Researcher: This site mixes exposed aromatic rings, charged side chains and a stretch of helix with hardly any side chain to grip, so a binder has to cover greasy surface while satisfying the polar groups beside it. The target is a winged helix-turn-helix domain-containing protein from Fusobacteriales, and the binder is a nanobody.

The target sequence is: MKYSFEKTGAAAGKVWNYLNENGATGIKAMVDNSELKKDEVLLALGWLFREEKIGSEKKGRTIVFFLK

The starting nanobody is: QVQLVESGGGLVQPGGSLRLSCAASGSFDDISLIGWYRQAPGEQRESVASMTSDGATEYADSVKGRFTISRDNAKNTVALQMNSLKPEDTAVYYCHANVFSSRRFGEYWGQGTQVTVSS

Here is the predicted structure of the unmutated complex.
Amino acid sequence: MKYSFEKTGAAAGKVWNYLNENGATGIKAMVDNSELKKDEVLLALGWLFREEKIGSEKKGRTIVFFLK
Amino acid sequence: QVQLVESGGGLVQPGGSLRLSCAASGSFDDISLIGWYRQAPGEQRESVASMTSDGATEYADSVKGRFTISRDNAKNTVALQMNSLKPEDTAVYYCHANVFSSRRFGEYWGQGTQVTVSS
């Protein structure tokens, strides 16, 4: 599988839109409710962190991500 | 919302050069990724060159060393300098951008500009 700016950037957009529509959530919810595989979700989150679009916090035993 | 306007296409001889330009306008917060795709007759559209918001670049193997993507003055404009053009570079070239706005992420395309490399 070849990763590219285009694929990872598009995945970042899908994750951003999911957070915008649903609020703070964890990786499992993103994977379960998107057409993205877990590795694509993780890459998208990295992209969004680099662009300073998201943050994270512990909520109990899980980590949730939220739009800045 | 966002309009992408390309310019700079045309007819050139093999070995020649062209410079394409793409200007983004409209209502948006920032451009996450911007770049160029091309489509030759009977072929699928392919990525040629792209640039991230912080200036990282990626090129198709077929154009490395010959094409250069760069930002122009206001960062809402990108250019593609195409040197050492070959007949295989003949295609419609499209500007493409991933754009964040306050309420959504969107993907936008220009209408395309024809590049023809022929003797």

Modeller: Every structure and binding outcome here is predicted from a modelled interface, not measured. Numbering runs sequentially along each chain, without an antibody scheme.

Researcher: The first round changes the binder's phenylalanine 105 to valine. This CDR3 residue rests on target Gly13, and its backbone hydrogen-bonds to target Asn17. What happens?

Modeller: The edit is predicted to weaken binding greatly. No reliable pose emerges, but glycine leaves the helix surface exposed, and a flat ring probably covers it better than valine can.

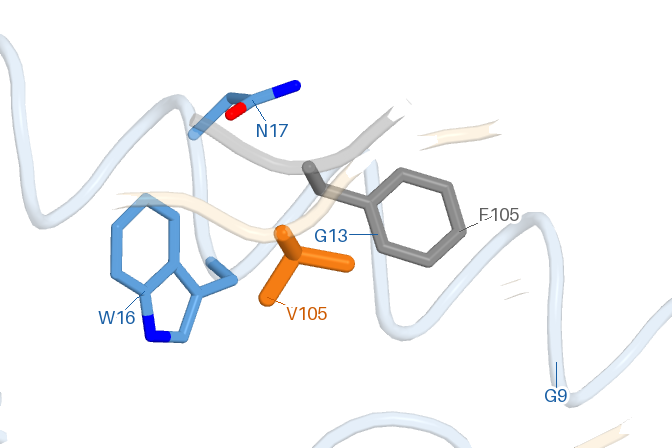
Phenylalanine 105 (gray) to valine (orange), with target Gly9, Gly13, Trp16 and Asn17 in blue. Only one of the repeated predictions is pictured each time, with dashes for its possible hydrogen bonds; the description keeps to bonds found in a majority of the models.

Researcher: What about glutamate 58 to glutamine, in CDR2? The glutamate touches target Ser4 and Phe5, hydrogen-bonds to the Phe5 backbone, and lies near the like-charged Glu6.

Modeller: The calculation disfavors it. Removing a repulsion sounds useful, but the carboxylate may be the better partner for that backbone. The variant's placement is too uncertain to confirm this.

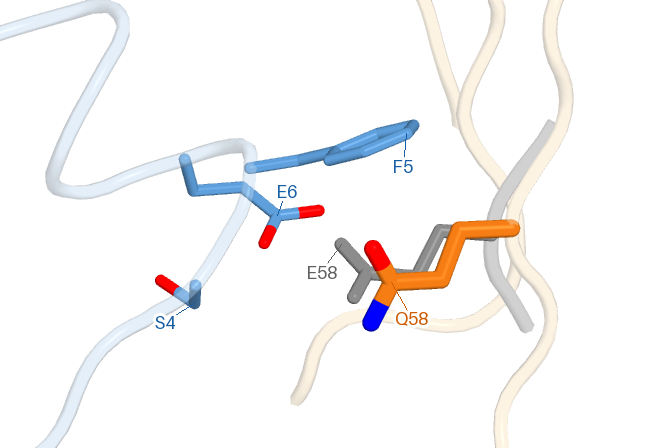
Glutamate 58 to glutamine, beside target Ser4, Phe5 and Glu6.

Researcher: And phenylalanine 105 to threonine, replacing the ring over target Gly13?

Modeller: That is predicted to be very harmful. Its contacts cannot be assigned with confidence, though a small polar side chain seems a poor substitute for a broad ring.

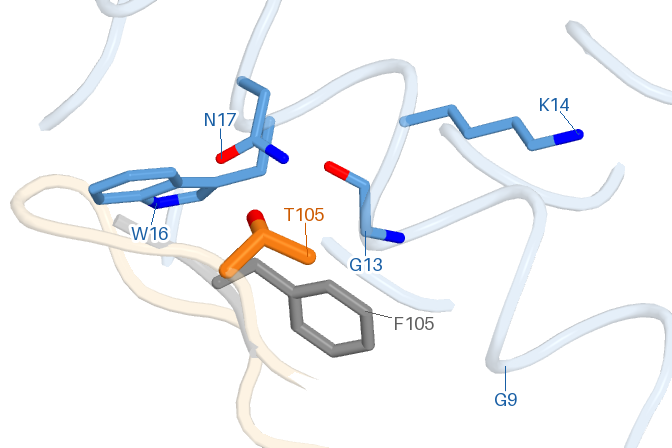
Phenylalanine 105 to threonine, laid onto the earlier design's pose, with target Gly9, Gly13, Lys14, Trp16 and Asn17.

Researcher: In CDR3, Arg103 hydrogen-bonds through its backbone to target Asn20. How does arginine 103 to lysine fare?

Modeller: It is predicted to be harmless but no help, so the starting design remains the current lead. Lysine only grazes target Trp16 and Asn20, and binder Asp30 comes near the like charge of target Glu51. Neither shift appears to matter much.

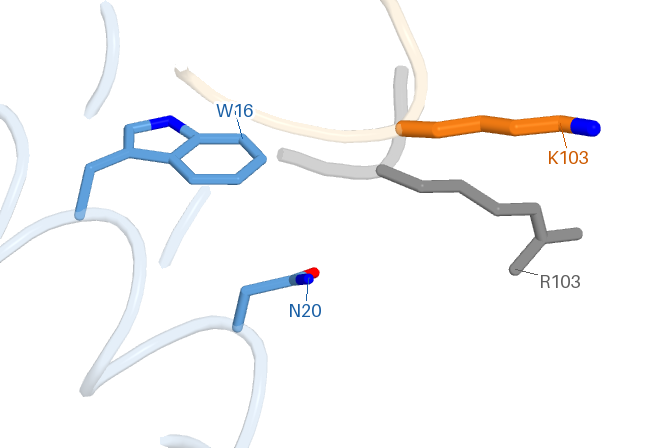
Arginine 103 to lysine, near target Trp16 and Asn20.

Researcher: Glutamate 58 to aspartate keeps the charge beside target Ser4, Phe5 and Glu6. What is the prediction?

Modeller: Binding is predicted to weaken, and the pose is uncertain. Aspartate is a carbon shorter and may fail to reach the Phe5 backbone. Taken with glutamine, this suggests that both length and charge matter.

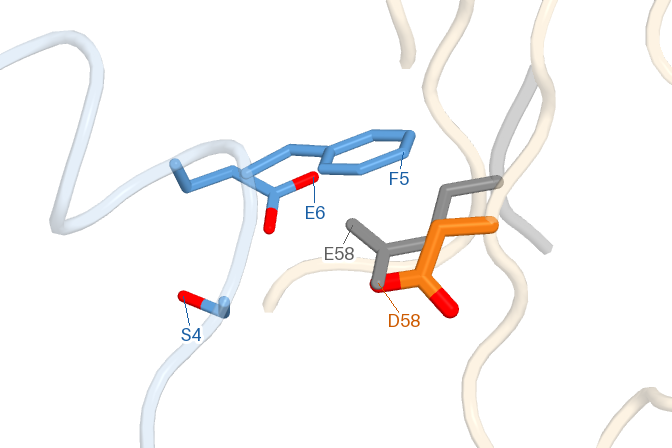
Glutamate 58 to aspartate, with target Ser4, Phe5 and Glu6.

Researcher: Next is aspartate 54 to tyrosine, in CDR2, where the aspartate forms a salt bridge with target Arg50.

Modeller: This edit is favored by the calculation, and the variant becomes the current lead. Tyr54 lies against Arg50, while binder Ser53 gains a hydrogen bond to target Glu51. An exposed salt bridge competes with water, so a ring covering the arginine plausibly offers more.

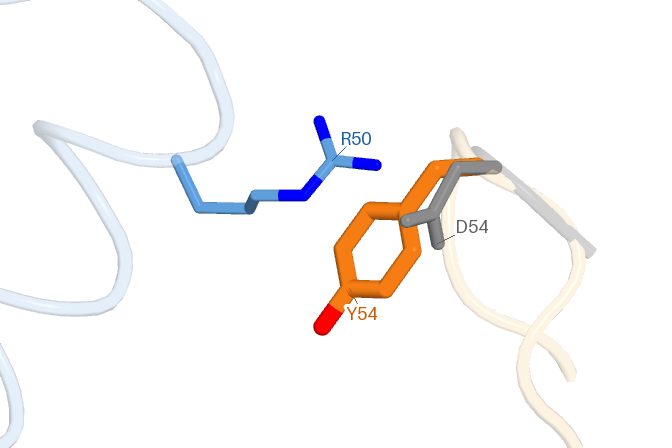
Aspartate 54 to tyrosine, with target Arg50.

Researcher: With Tyr54 in place, what does alanine 56 to arginine do? This CDR2 alanine touches target Phe5.

Modeller: It is predicted to be harmful and is dropped. Arginine still touches Phe5, so the contacts do not explain the loss. Confining a long, charged side chain beside that ring may be costly.

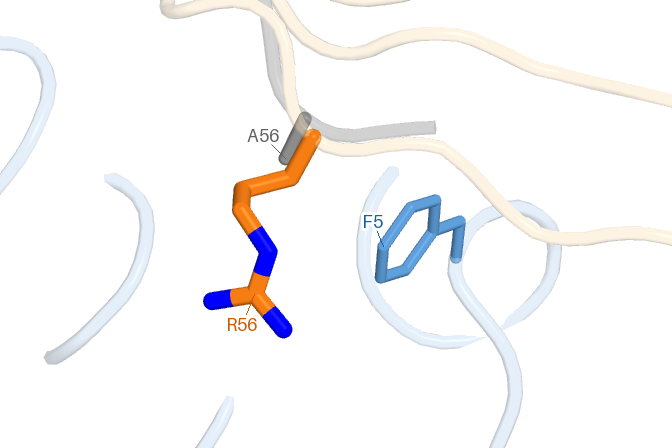
Alanine 56 to arginine, next to target Phe5.

Researcher: Arginine 103 to lysine comes up again, now on the current lead, where the arginine's backbone still bonds to target Asn20.

Modeller: Predicted binding is essentially unchanged, and arginine stays. This time lysine preserves the bond, which fits a contact made by the main chain.

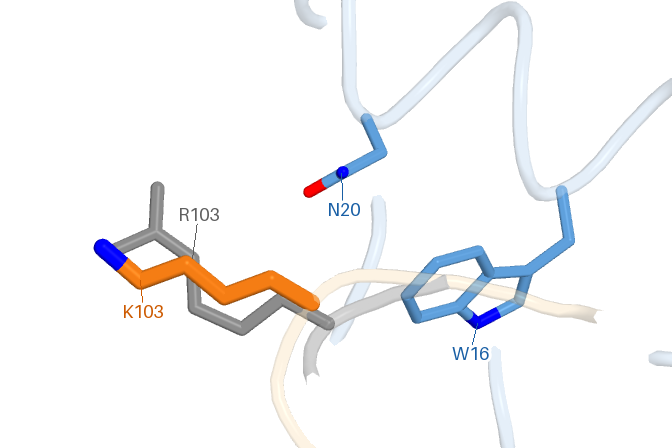
Arginine 103 to lysine, alongside target Trp16 and Asn20.

Researcher: What of asparagine 98 to phenylalanine? The asparagine, in CDR3, just brushes target Gly9 and Ala10.

Modeller: The edit is predicted to strengthen binding, so Phe98 joins Tyr54 in the current lead. The ring settles against target Glu6, Gly9 and Ala10. The small glycine and alanine probably leave room that a larger, nonpolar side chain can fill.

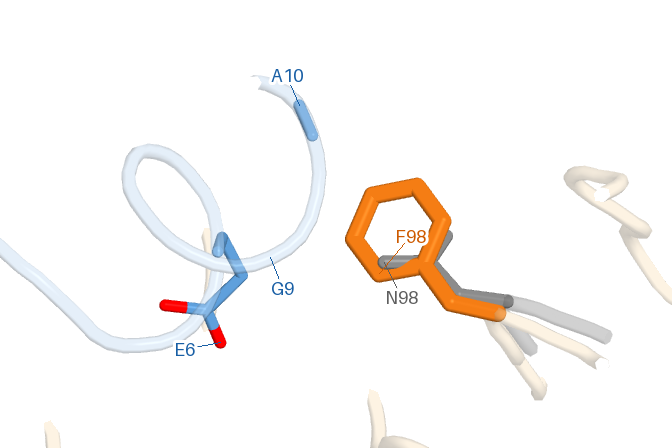
Asparagine 98 to phenylalanine, with target Glu6, Gly9 and Ala10.

Researcher: In CDR1, Leu33 now sits against target Phe5, Glu6 and Trp47. How does leucine 33 to tyrosine compare?

Modeller: It is strongly disfavored by the calculation. Tyrosine touches the same residues, but its surroundings rearrange. Binder Ser47 and Ser50 lose their hydrogen bonds to target Glu6, while binder Tyr37 gains one and binder His96 moves against Glu6. Binder Thr52 also meets Trp47, and binder Glu58 no longer lies near Glu6. The extra bulk likely disturbs the serine bonds at a cost those gains cannot repay.

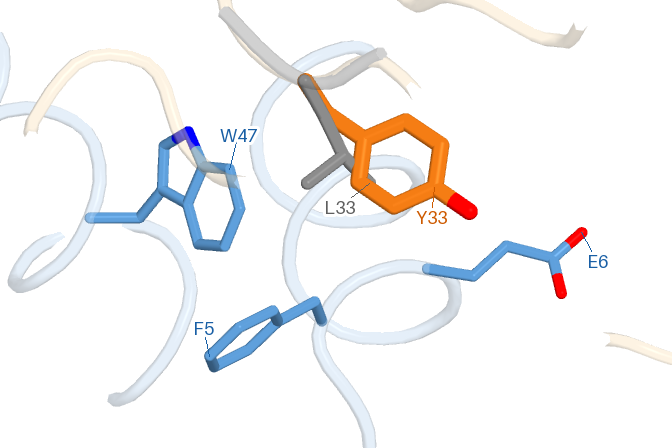
Leucine 33 to tyrosine, among target Phe5, Glu6 and Trp47.

Researcher: And phenylalanine 105 to isoleucine? In the current lead the ring contacts target Gly13 and Trp16, with the backbone bonded to Asn17.

Modeller: Much weaker binding is predicted, with no trustworthy pose. Isoleucine is thoroughly hydrophobic, so greasiness alone appears insufficient here.

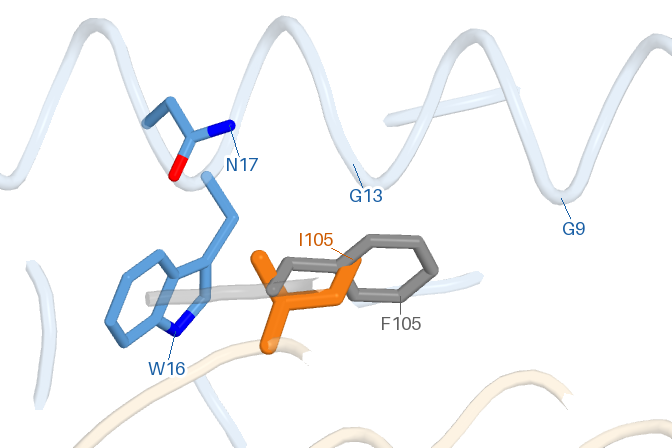
Phenylalanine 105 to isoleucine, with target Gly9, Gly13, Trp16 and Asn17.

Researcher: Another CDR3 ring lies against target Trp16, Leu48, Glu51 and Lys53. What follows from changing it, phenylalanine 100 to glycine?

Modeller: The calculation heavily disfavors that, and the binder cannot be placed reliably. Glycine removes the whole side chain, presumably leaving that patch uncovered and the loop more flexible.

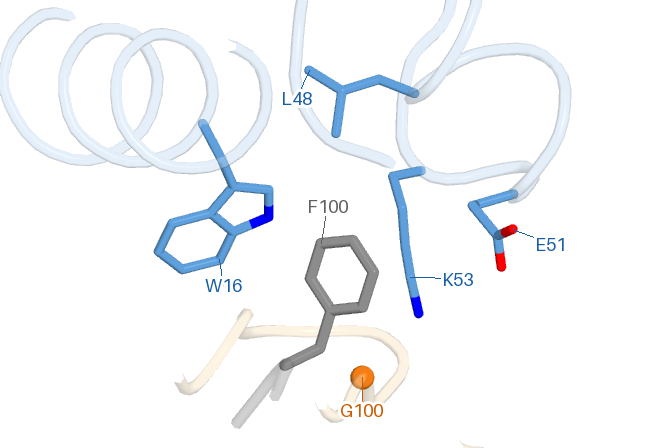
Phenylalanine 100 to glycine, with target Trp16, Leu48, Glu51 and Lys53.

Researcher: Starting from those same contacts, what follows from phenylalanine 100 to tyrosine?

Modeller: It is predicted to strengthen binding greatly, and Tyr100 is carried into the current lead. The ring stays against target Trp16, Glu51 and Lys53, though no longer Leu48, and the residue gains a hydrogen bond to Glu51 as binder Ser53 loses its own. The likely advantage is a hydroxyl that satisfies the carboxylate while the ring keeps most of its packing.

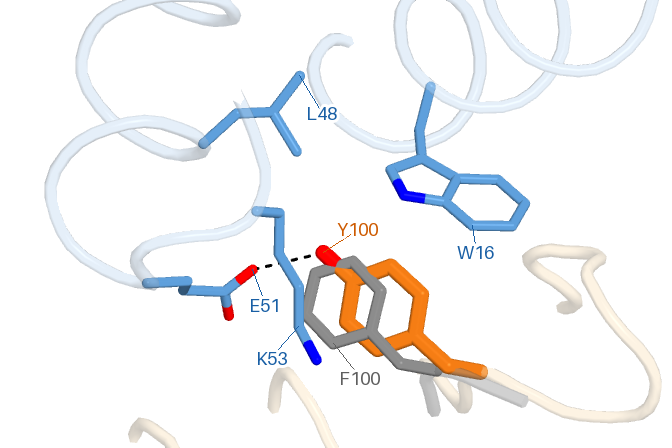
Phenylalanine 100 to tyrosine, with target Trp16, Leu48, Glu51 and Lys53.

Researcher: The next round is phenylalanine 105 to leucine. The phenylalanine still covers target Gly13 and bonds through its backbone to Asn17.

Modeller: Leucine is predicted to be very harmful. It keeps the backbone bond and touches target Ala12, Gly13 and Trp16, so the contacts alone do not account for this. Alongside valine, threonine and isoleucine, it suggests a need for a flat aromatic face.

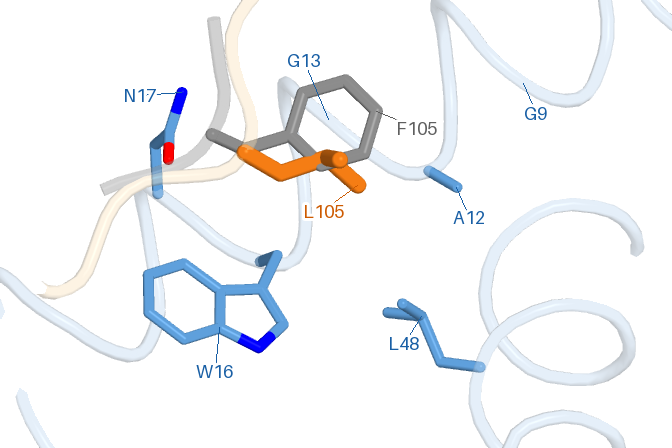
Phenylalanine 105 to leucine, with target Gly9, Ala12, Gly13, Trp16, Asn17 and Leu48.

Researcher: What about glutamate 58 to histidine? The glutamate remains near target Glu6, touching Phe5 and bonding to its backbone.

Modeller: That edit is predicted to weaken binding sharply. Histidine touches Phe5 but lacks the backbone bond. Target Glu6 also loses its packing with binder Leu33 and Tyr37 and its hydrogen bond with binder Ser50. Glutamate may therefore help position this whole region.

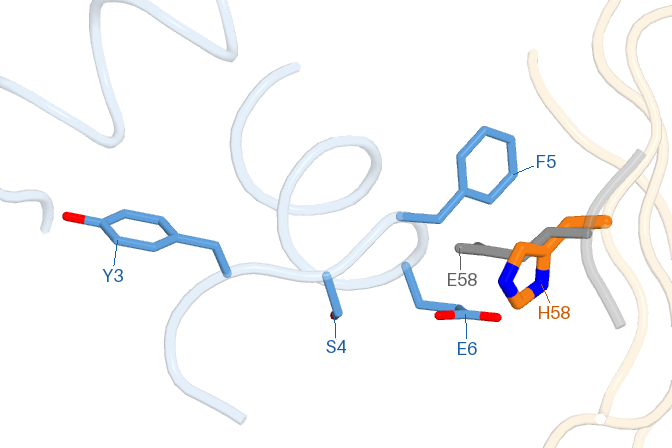
Glutamate 58 to histidine, beside target Tyr3, Ser4, Phe5 and Glu6.

Researcher: How does phenylalanine 98 to tyrosine fare, where the ring meets target Glu6, Gly9 and Ala10?

Modeller: The calculation is roughly indifferent, and Phe98 stays. Tyrosine keeps the packing and adds a hydrogen bond to the Glu6 backbone, which perhaps only repays the cost of taking its hydroxyl out of water.

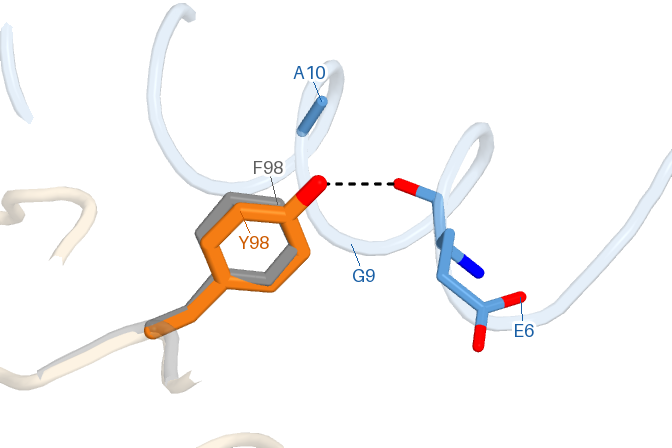
Phenylalanine 98 to tyrosine, with target Glu6, Gly9 and Ala10.

Researcher: And arginine 103 to tyrosine, at the backbone contact with target Asn20?

Modeller: It is predicted to be harmless, without a clear gain, so it is not kept. The backbone bond persists, and binder Ser53 regains its hydrogen bond to target Glu51. As with lysine, side-chain identity seems to count for little here.

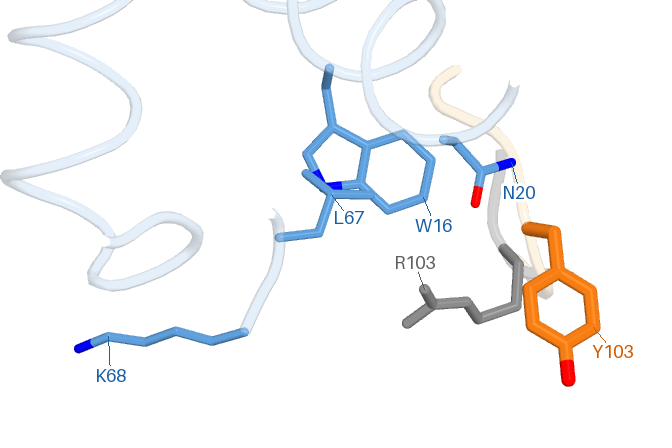
Arginine 103 to tyrosine, with target Trp16, Asn20, Leu67 and Lys68.

Researcher: Which design comes out best overall?

Modeller: The one combining aspartate 54 to tyrosine, asparagine 98 to phenylalanine and phenylalanine 100 to tyrosine. It is strongly favored over the start by the calculation, and its interface is modelled with confidence.

Its sequence is: QVQLVESGGGLVQPGGSLRLSCAASGSFDDISLIGWYRQAPGEQRESVASMTSYGATEYADSVKGRFTISRDNAKNTVALQMNSLKPEDTAVYYCHAFVYSSRRFGEYWGQGTQVTVSS

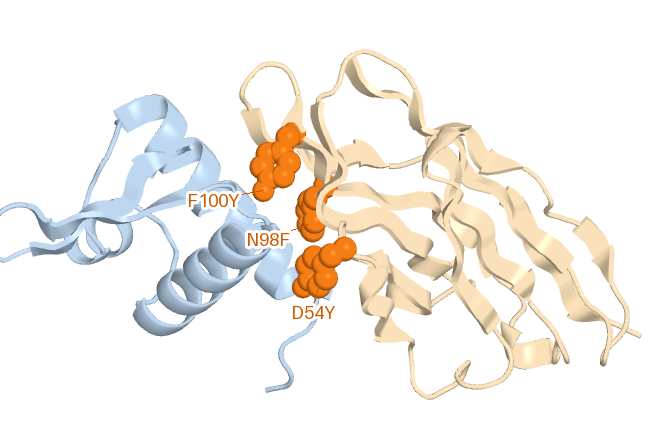
The final complex, with the target pale blue, the binder pale orange and the side chains that differ from the start as orange spheres.

Researcher: So what does this target want from a binder?

Modeller: The predictions favor aromatic rings at particular places. Binder position 98 suits phenylalanine or tyrosine over target Gly9 and Ala10, and position 105 suits phenylalanine over Gly13. Position 100 does best with tyrosine, which lies against target Trp16 and Lys53 and bonds to Glu51. At position 54, tyrosine against target Arg50 is preferred to the salt bridge.

Around target Phe5 and Glu6, they favor keeping the binder's Leu33, Ala56 and Glu58, along with the hydrogen bonds from framework Ser47 and Ser50. Binder Asp30 pairs with target Lys53, and binder Ser32 bonds to target Trp47 and Glu51, though no edit tests either. Position 103 works through its backbone and tolerates lysine or tyrosine.

The predictions argue against stripping the rings from 100 or 105, putting tyrosine at 33 or arginine at 56, and replacing Glu58 merely because a like charge sits nearby.